# Side-chain substitutions in a minibinder against FliS

A tryptophan, flanked by leucine and isoleucine side chains, marks a largely helical binding site on the flagellar secretion chaperone FliS. A 66-residue minibinder against this site was altered by successive substitutions, each made in the best design so far, called the template. Every structure and effect on binding described here came from computation, not from experiment.

Target sequence: MTYANMKLNQYQQVNNQSAEYADPHRLIQMLMEGFITRTAEAKAAMERGDINAKNTAVKKACGILHGLLDSLDFDKGGELASNLASMYFYQEKTLLLGHSRNEPEKLDEVMRLMREVKAGWDGIRDQAASEPDQRQTPPPESVGSISVSG

Starting binder sequence: QLNWFRDFFEKYKDELSPSEIFDMIGRILLGKIPDADKIIDLFSDDEPAEELKELFEAHFEKYGNQ

Predicted structure:
């Protein structure tokens, strides 16, 4: 087998994998964990007096929150989207207050809140995989089935 | 206290399959594609930025025009 064929197969595999491996659940997991990590870095920098590292970590944590907030679909999300948005706003306000006042307990609070949300998020893939189909009425074949095609 | 995802499952369990509910929650949280390049830069120090990039690219290809 030639080296050119190996490289072409890797390239084609990557392109096909990106389209076939869309995983918003994993993406959100990584964003939530990133927020926790950046906030923990900010807390550590605060406790050692490293102002530049603290500023950088807080900016990154806020950037992740803005990404999570901007990605919400309020048209379809209803109460779920509203609850998440309210929590993201509270976390940003609390993080920035703890940052400006050098209060590490406020950084602990926002990390605890995100860990709670992430724990719920981490569990829903397994719940969806193990939950029996409990639909009371099968979807009508002629009426408005929700399309799940990509 | 934070049962938002479980409550969402309970709300739709009579109308949608579990996999459809799971997919709907994902589209709610990532219903709009954020600026992926900006977010990836927030992870560039020593995290798996390549995995994050691949996930954003796949998400955009599958859901970006829907």
């Amino acid at each position: 087998m030639t080296y050119a064929n190996m490289k072409l197969n890797q390239y084609q595999q990557v392109n096909n994998q990106s389209a076939e491996y869309a995983d918003p659940h994993r993406l959100i997991q990584m964003l939530m964990e990133g927020f926790i990590t950046r906030t923990a870095e900010a807390k550590a920098a605060m406790e050692r007096g490293d102002i530049n590292a603290k500023n950088t970590a807080v900016k990154k944590a806020c950037g992740i929150l803005h990404g999570l907030l901007d990605s919400l679909d309020f048209d379809k999300g209803g109460e779920l989207a509203s609850n998440l948005a309210s929590m993201y706003f509270y976390q940003e306000k609390t993080l920035l207050l703890g940052h400006s006042r050098n209060e590490p307990e406020k950084l602990d609070e926002v990390m605890r809140l995100m860990r709670e949300v992430k724990a719920g998020w981490d569990g829903i893939r397994d719940q969806a995989a193990s939950e029996p189909d409990q639909r009371q009425t099968p979807p009508p074949e002629s009426v408005g089935s929700i399309s799940v095609s990509g | 206290q934070l049962n938002w995802f479980r409550d969402f499952f309970e709300k739709y369990k009579d109308e949608l399959s579990p996999s459809e509910i799971f997919d709907m929650i994902g589209r709610i949280l990532l219903g709009k594609i954020p600026d992926a390049d900006k977010i990836i830069d927030l992870f560039s120090d020593d995290e798996p930025a390549e995995e994050l990039k691949e996930l954003f690219e796949a998400h955009f290809e599958k859901y970006g025009n829907q």

## Trial 1: F5I

F5I, in the binder's first helix, was predicted to weaken binding. Phe5 had spanned target residues Leu80, Leu84, Val117, Gly120, Trp121 and Ile124. Isoleucine lost the leucines and the valine, suggesting that a shorter, branched side chain could not bridge this hydrophobic surface. Phe5 was retained.

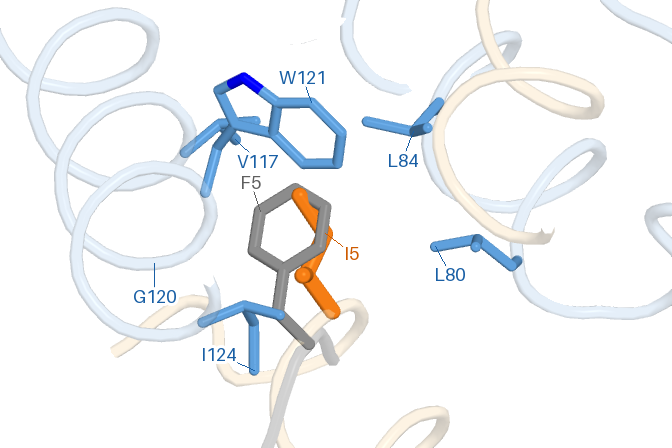
F5I, with the old side chain gray, the new one orange, and target residues including Leu80, Leu84 and Trp121 blue. In every panel, a dashed line is a polar contact in that particular model; the discussion ignores those that don't recur across predictions.

## Trial 2: I25T

Adding I25T to the second helix was expected to make binding tighter, and this variant became the template. Threonine rested against target Trp121 and Ile124, as isoleucine had, so the local contacts did not explain the gain. Elsewhere, binder Glu10 no longer lay near target Glu131, possibly easing repulsion, although binder Leu42 lost a backbone hydrogen bond to target Arg38.

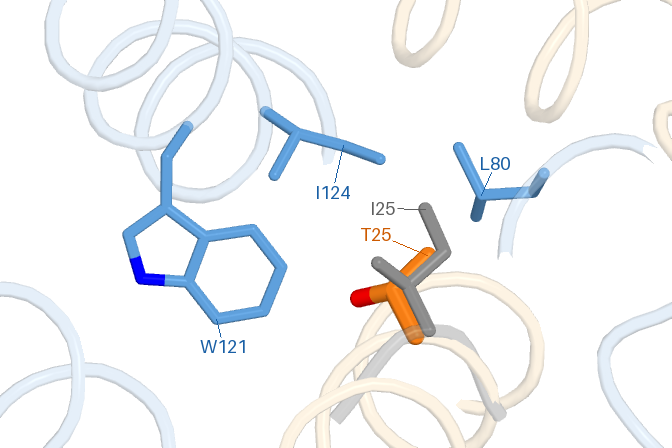
I25T beside target Leu80, Trp121 and Ile124.

## Trial 3: F5I

F5I, repeated in the new template, rendered the binder far less potent in the prediction. Isoleucine touched target Val117 and Trp121 but gave up the ring's contacts with Leu80, Leu84, Gly120 and Ile124. The leucines were lost in both backgrounds, which implied that reach mattered as well as hydrophobicity. Phe5 again stayed.

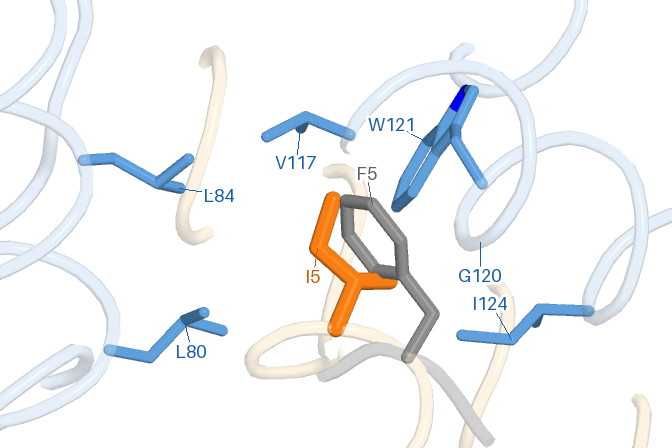
F5I among target Leu80, Leu84, Val117, Gly120, Trp121 and Ile124.

## Trial 4: F22Y

The computed verdict on F22Y, in the second helix, was strongly destabilizing for binding. Phe22 had nestled among target His25, Ile124, Arg125 and Ala128. Tyrosine gained a hydrogen bond to target Asp23 and contact with Trp121 but left Ala128, while binder Pro18, Ile28 and Leu30 also lost contacts. Accommodating the hydroxyl may have cost more than its bond repaid, and the variant was discarded.

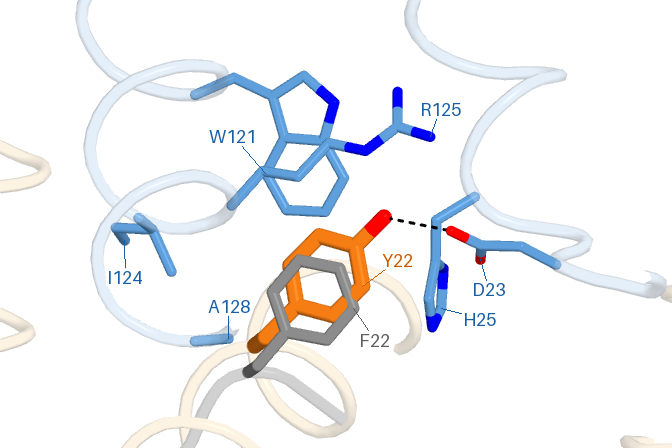
F22Y with target residues including Asp23, His25, Trp121 and Ala128.

## Trial 5: P48E

The predicted effect of P48E, in the fourth helix, was favorable, and it joined I25T in the template. Proline had leaned on target Met30, which glutamate only grazed, while binder Leu29 gained a backbone hydrogen bond to target Ser71. Since Glu48 formed no salt bridge with the target, the benefit perhaps came from releasing proline's constraint on the backbone.

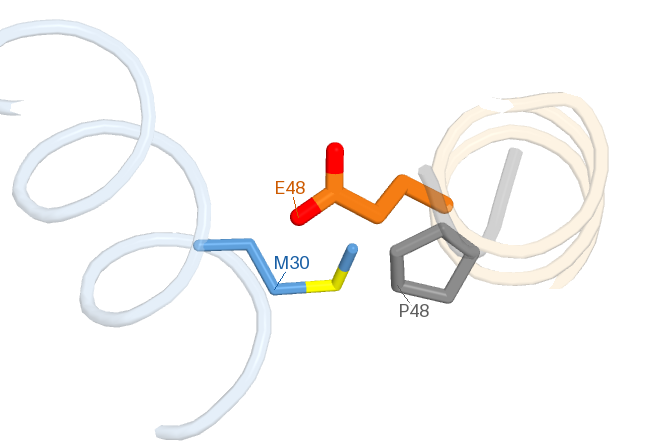
P48E beside target Met30.

## Trial 6: S17G

S17G had essentially no effect on modelled binding and was not adopted. Serine and glycine at this loop position both merely brushed target Asp133 and Arg135, so the hydroxyl probably contributed little.

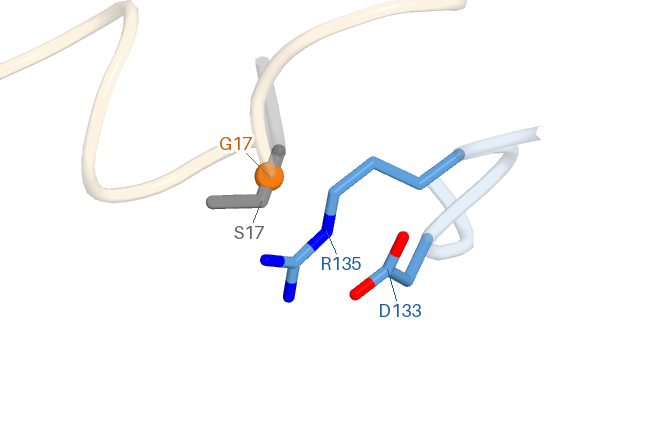
S17G near target Asp133 and Arg135.

## Trial 7: G26A

Introducing G26A into the second helix was expected to make binding weaker. Glycine had scarcely met target Pro24 and Trp121, whereas alanine pressed against Pro24. Binder Phe22 lost target Ala128, and binder Leu29 lost its bond to target Ser71. The methyl group may have nudged the helix aside, outweighing a new hydrogen bond from binder Glu10 to target Gln127. Gly26 was kept.

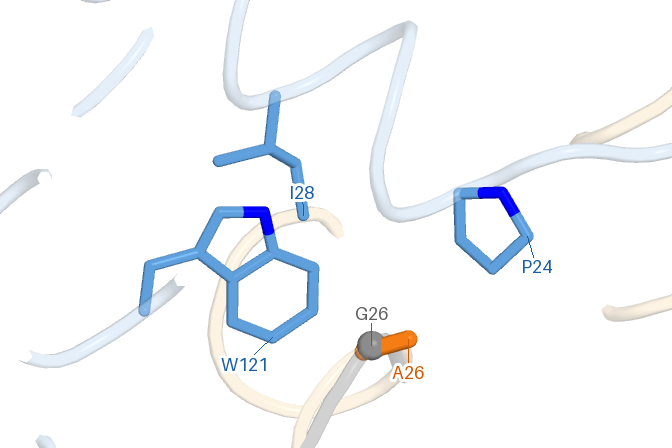
G26A facing target Pro24, Ile28 and Trp121.

## Trial 8: I21A

I21A, also in the second helix, lowered the binder's predicted potency and was dropped. Neither side chain made lasting contact with FliS. Although binder Thr25 gained a hydrogen bond to target Trp121, the backbone bonds from binder Lys13 and Asp14 to target loop residues Arg135 and Gln136 disappeared. Ile21 plausibly acted indirectly, by supporting the binder's fold.

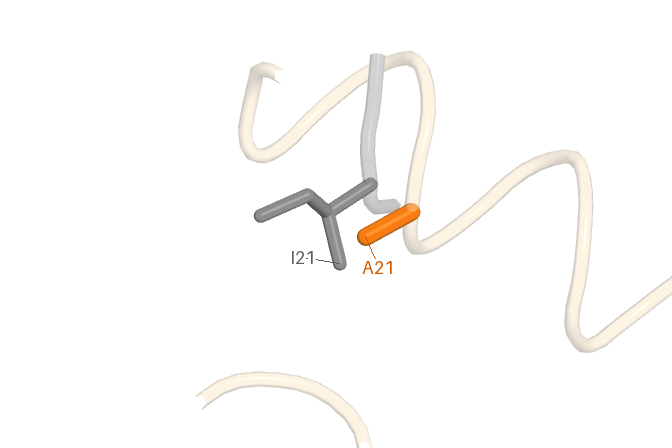
I21A, with no target residue close enough to be drawn.

## Trial 9: K62R

The K62R variant was computed to be neutral for binding, leaving the template unchanged. Both side chains lay against target Ala19 and Ala22 from the fourth helix, as suited an exchange between long, positively charged residues.

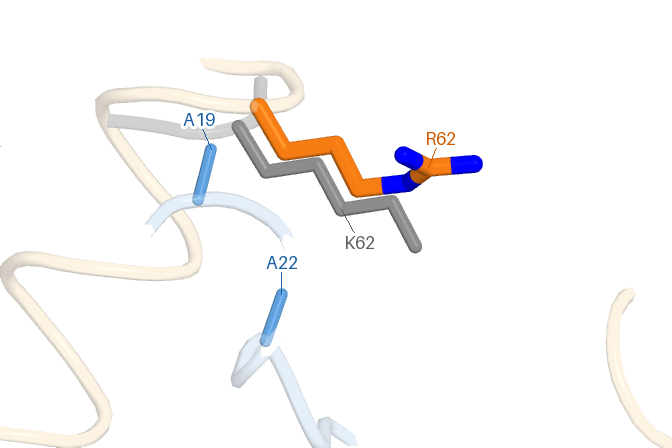
K62R alongside target Ala19 and Ala22.

## Trial 10: F43V

The modelled effect of F43V was highly detrimental. From the loop after the third helix, Phe43 had covered target Met30, Leu31, Gly34 and Ile64; valine reached only Leu31. A helical glycine leaves room for a neighboring ring, and valine was probably too small to fill that space. Phe43 remained.

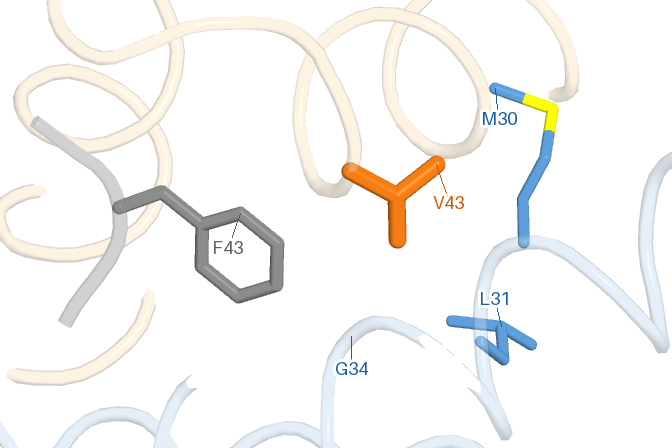
F43V near target Met30, Leu31 and Gly34, with the old binder superimposed on the new pose.

## Trial 11: F9Y

F9Y, in the first helix, weakened predicted binding and was set aside. Tyrosine preserved contact with target Gln127 and Ala128 and added Ile124 and Glu131. However, binder Pro18, Ile28 and Leu52 lost target Glu131, Leu80 and Leu27, respectively. The local gain seemed to come at the expense of the wider fit.

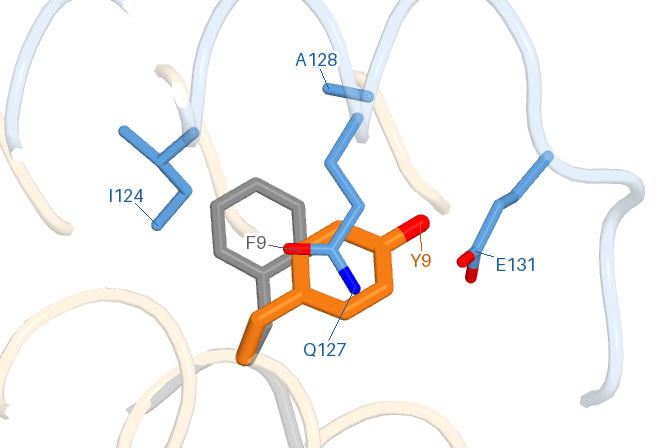
F9Y beside target Ile124, Gln127, Ala128 and Glu131.

## Trial 12: P34A

Adding P34A was expected to make binding much weaker, so Pro34 was retained. This loop proline had rested on target Ser71, whereas alanine found no stable partner. The backbone bonds to target Arg135 and Gln136 also vanished. Proline's rigidity may have helped position the binder, a role that a new salt bridge from binder Lys32 to target Asp75 apparently could not replace.

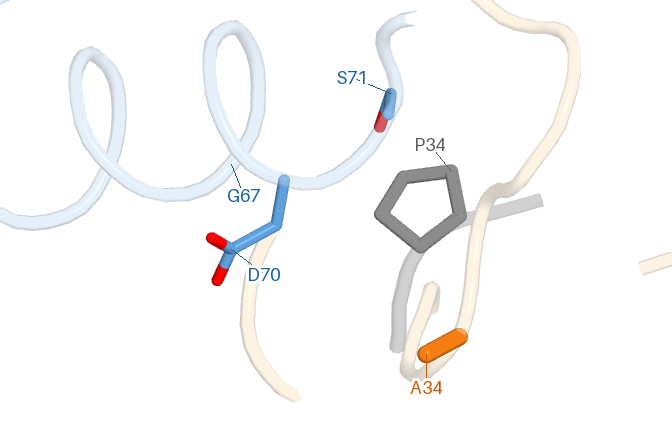
P34A near target Gly67, Asp70 and Ser71.

## Trial 13: I39N

I39N, in the third helix, left the modelled binder far less potent and was rejected. Isoleucine had covered target Gly67, but asparagine only skimmed Gly63 and Gly67. These glycines offered no side chains for hydrogen bonding, so a nonpolar cover probably suited them better than an amide.

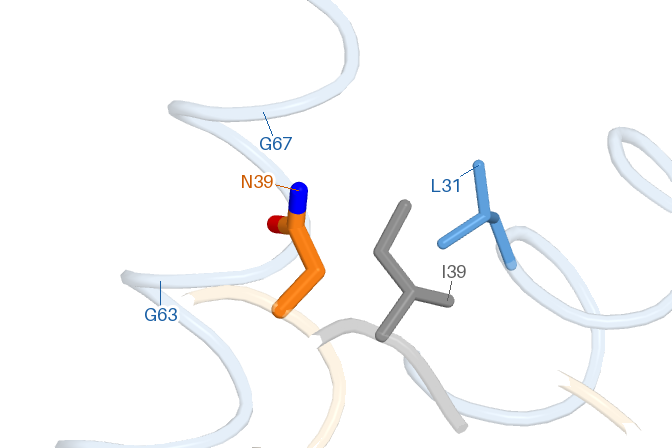
I39N opposite target Leu31, Gly63 and Gly67.

## Trial 14: E57Q

For E57Q, the predicted verdict on binding was neutral, and Glu57 stayed. Neither residue at this fourth-helix position consistently touched FliS, which likely explained why removing the charge mattered little.

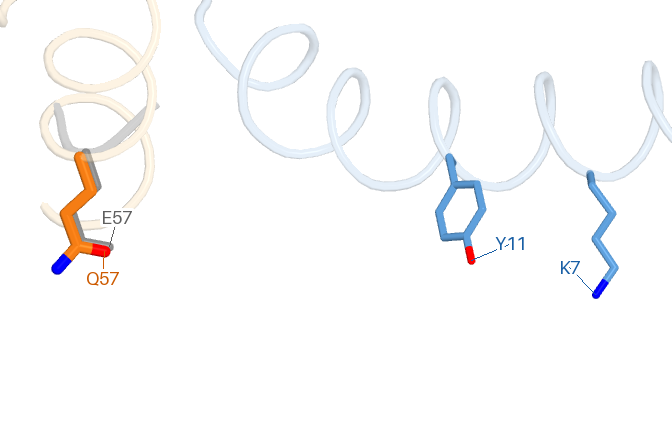
E57Q with target Lys7 and Tyr11.

## Trial 15: L30S

The computed effect of L30S on binding was severely detrimental. Leu30, in the loop after the second helix, had fitted against target Pro24, Leu27 and Ile28. Serine kept only Ile28, presumably leaving this hydrophobic patch poorly covered. The template kept its leucine.

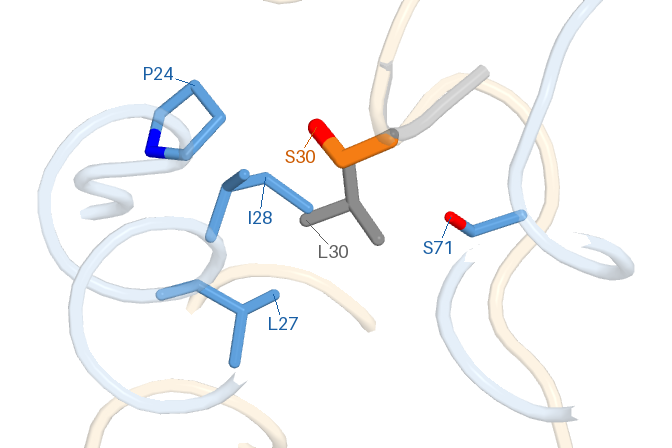
L30S among target Pro24, Leu27, Ile28 and Ser71.

## Trial 16: E61L

E61L, in the fourth helix, had no appreciable effect on predicted binding and was not carried forward. Glutamate had touched target Ala19; leucine instead met Tyr11, Val14 and Ser18, while binder Lys62 also lost target Ala19. The new packing may simply have offset the old.

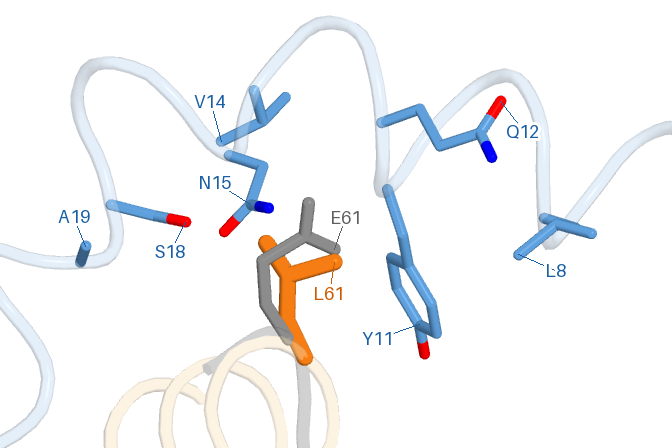
E61L near target residues including Tyr11, Val14, Ser18 and Ala19.

## Trial 17: L52K

Placing L52K in the fourth helix was expected to make binding far weaker. Leucine had contacted target Leu27, Met30 and Leu31, whereas lysine retained only Met30. Salt bridges appeared from binder Asp45 and Asp46 to target Lys60 and Arg38, respectively, but probably could not compensate for lost packing and a charge in nonpolar surroundings. Leu52 was kept.

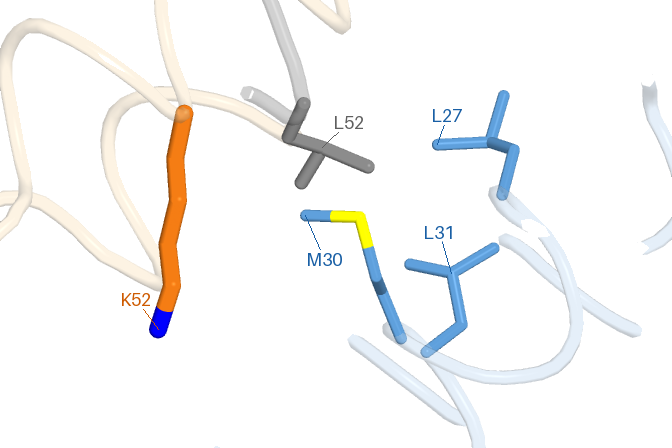
L52K against target Leu27, Met30 and Leu31.

## Trial 18: L16F

L16F rendered the binder neither more nor less potent in the prediction and was not adopted. Both side chains made only glancing contact with target Arg135, so the larger ring apparently found little to grip from this loop position.

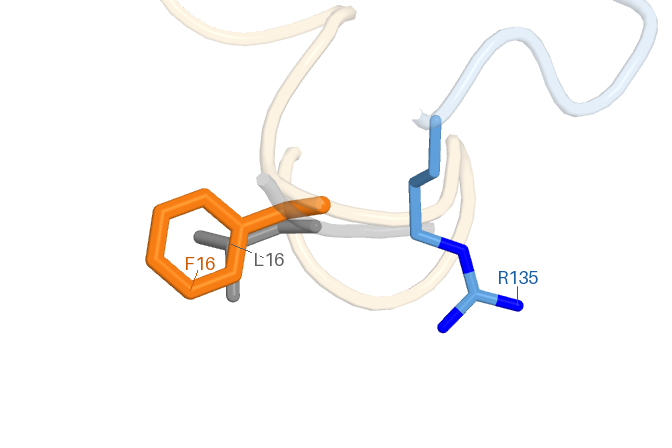
L16F beside target Arg135.

## The final design

The best design carried I25T and P48E and was predicted to bind far better than the starting binder, with a confidently modelled interface.

Final binder sequence: QLNWFRDFFEKYKDELSPSEIFDMTGRILLGKIPDADKIIDLFSDDEEAEELKELFEAHFEKYGNQ

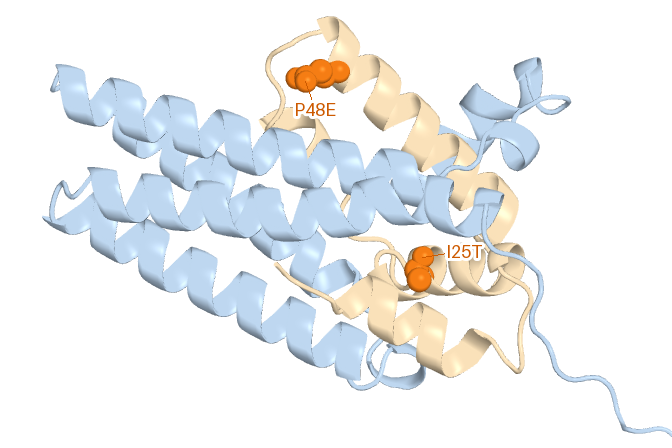
The final complex, with the target pale blue, the binder pale orange, and the side chains that differ from the start as orange spheres.

## What FliS wanted from a binder

The predictions favored substantial nonpolar side chains at the binder positions carrying the interface. Phe5 and Phe22 lay along the target helix bearing Trp121 and Ile124, with Phe9 nearby. Binder Leu30, Phe43 and Leu52 covered the target's hydrophobic face from Pro24 to Gly34, and binder Ile39 covered target Gly67. In supporting roles on the binder, the models preferred isoleucine at 21, threonine at 25, glycine at 26, proline at 34 and glutamate at 48. Binder positions 16, 17, 57, 61 and 62 tolerated the substitutions tried, without predicted benefit.

The models argued against shrinking the hydrophobic anchors, making them polar or charged, adding hydroxyls to the binder's rings at 9 and 22, or crowding its position 26. Where such changes brought a new hydrogen bond or salt bridge, the predictions still favored the existing nonpolar fit.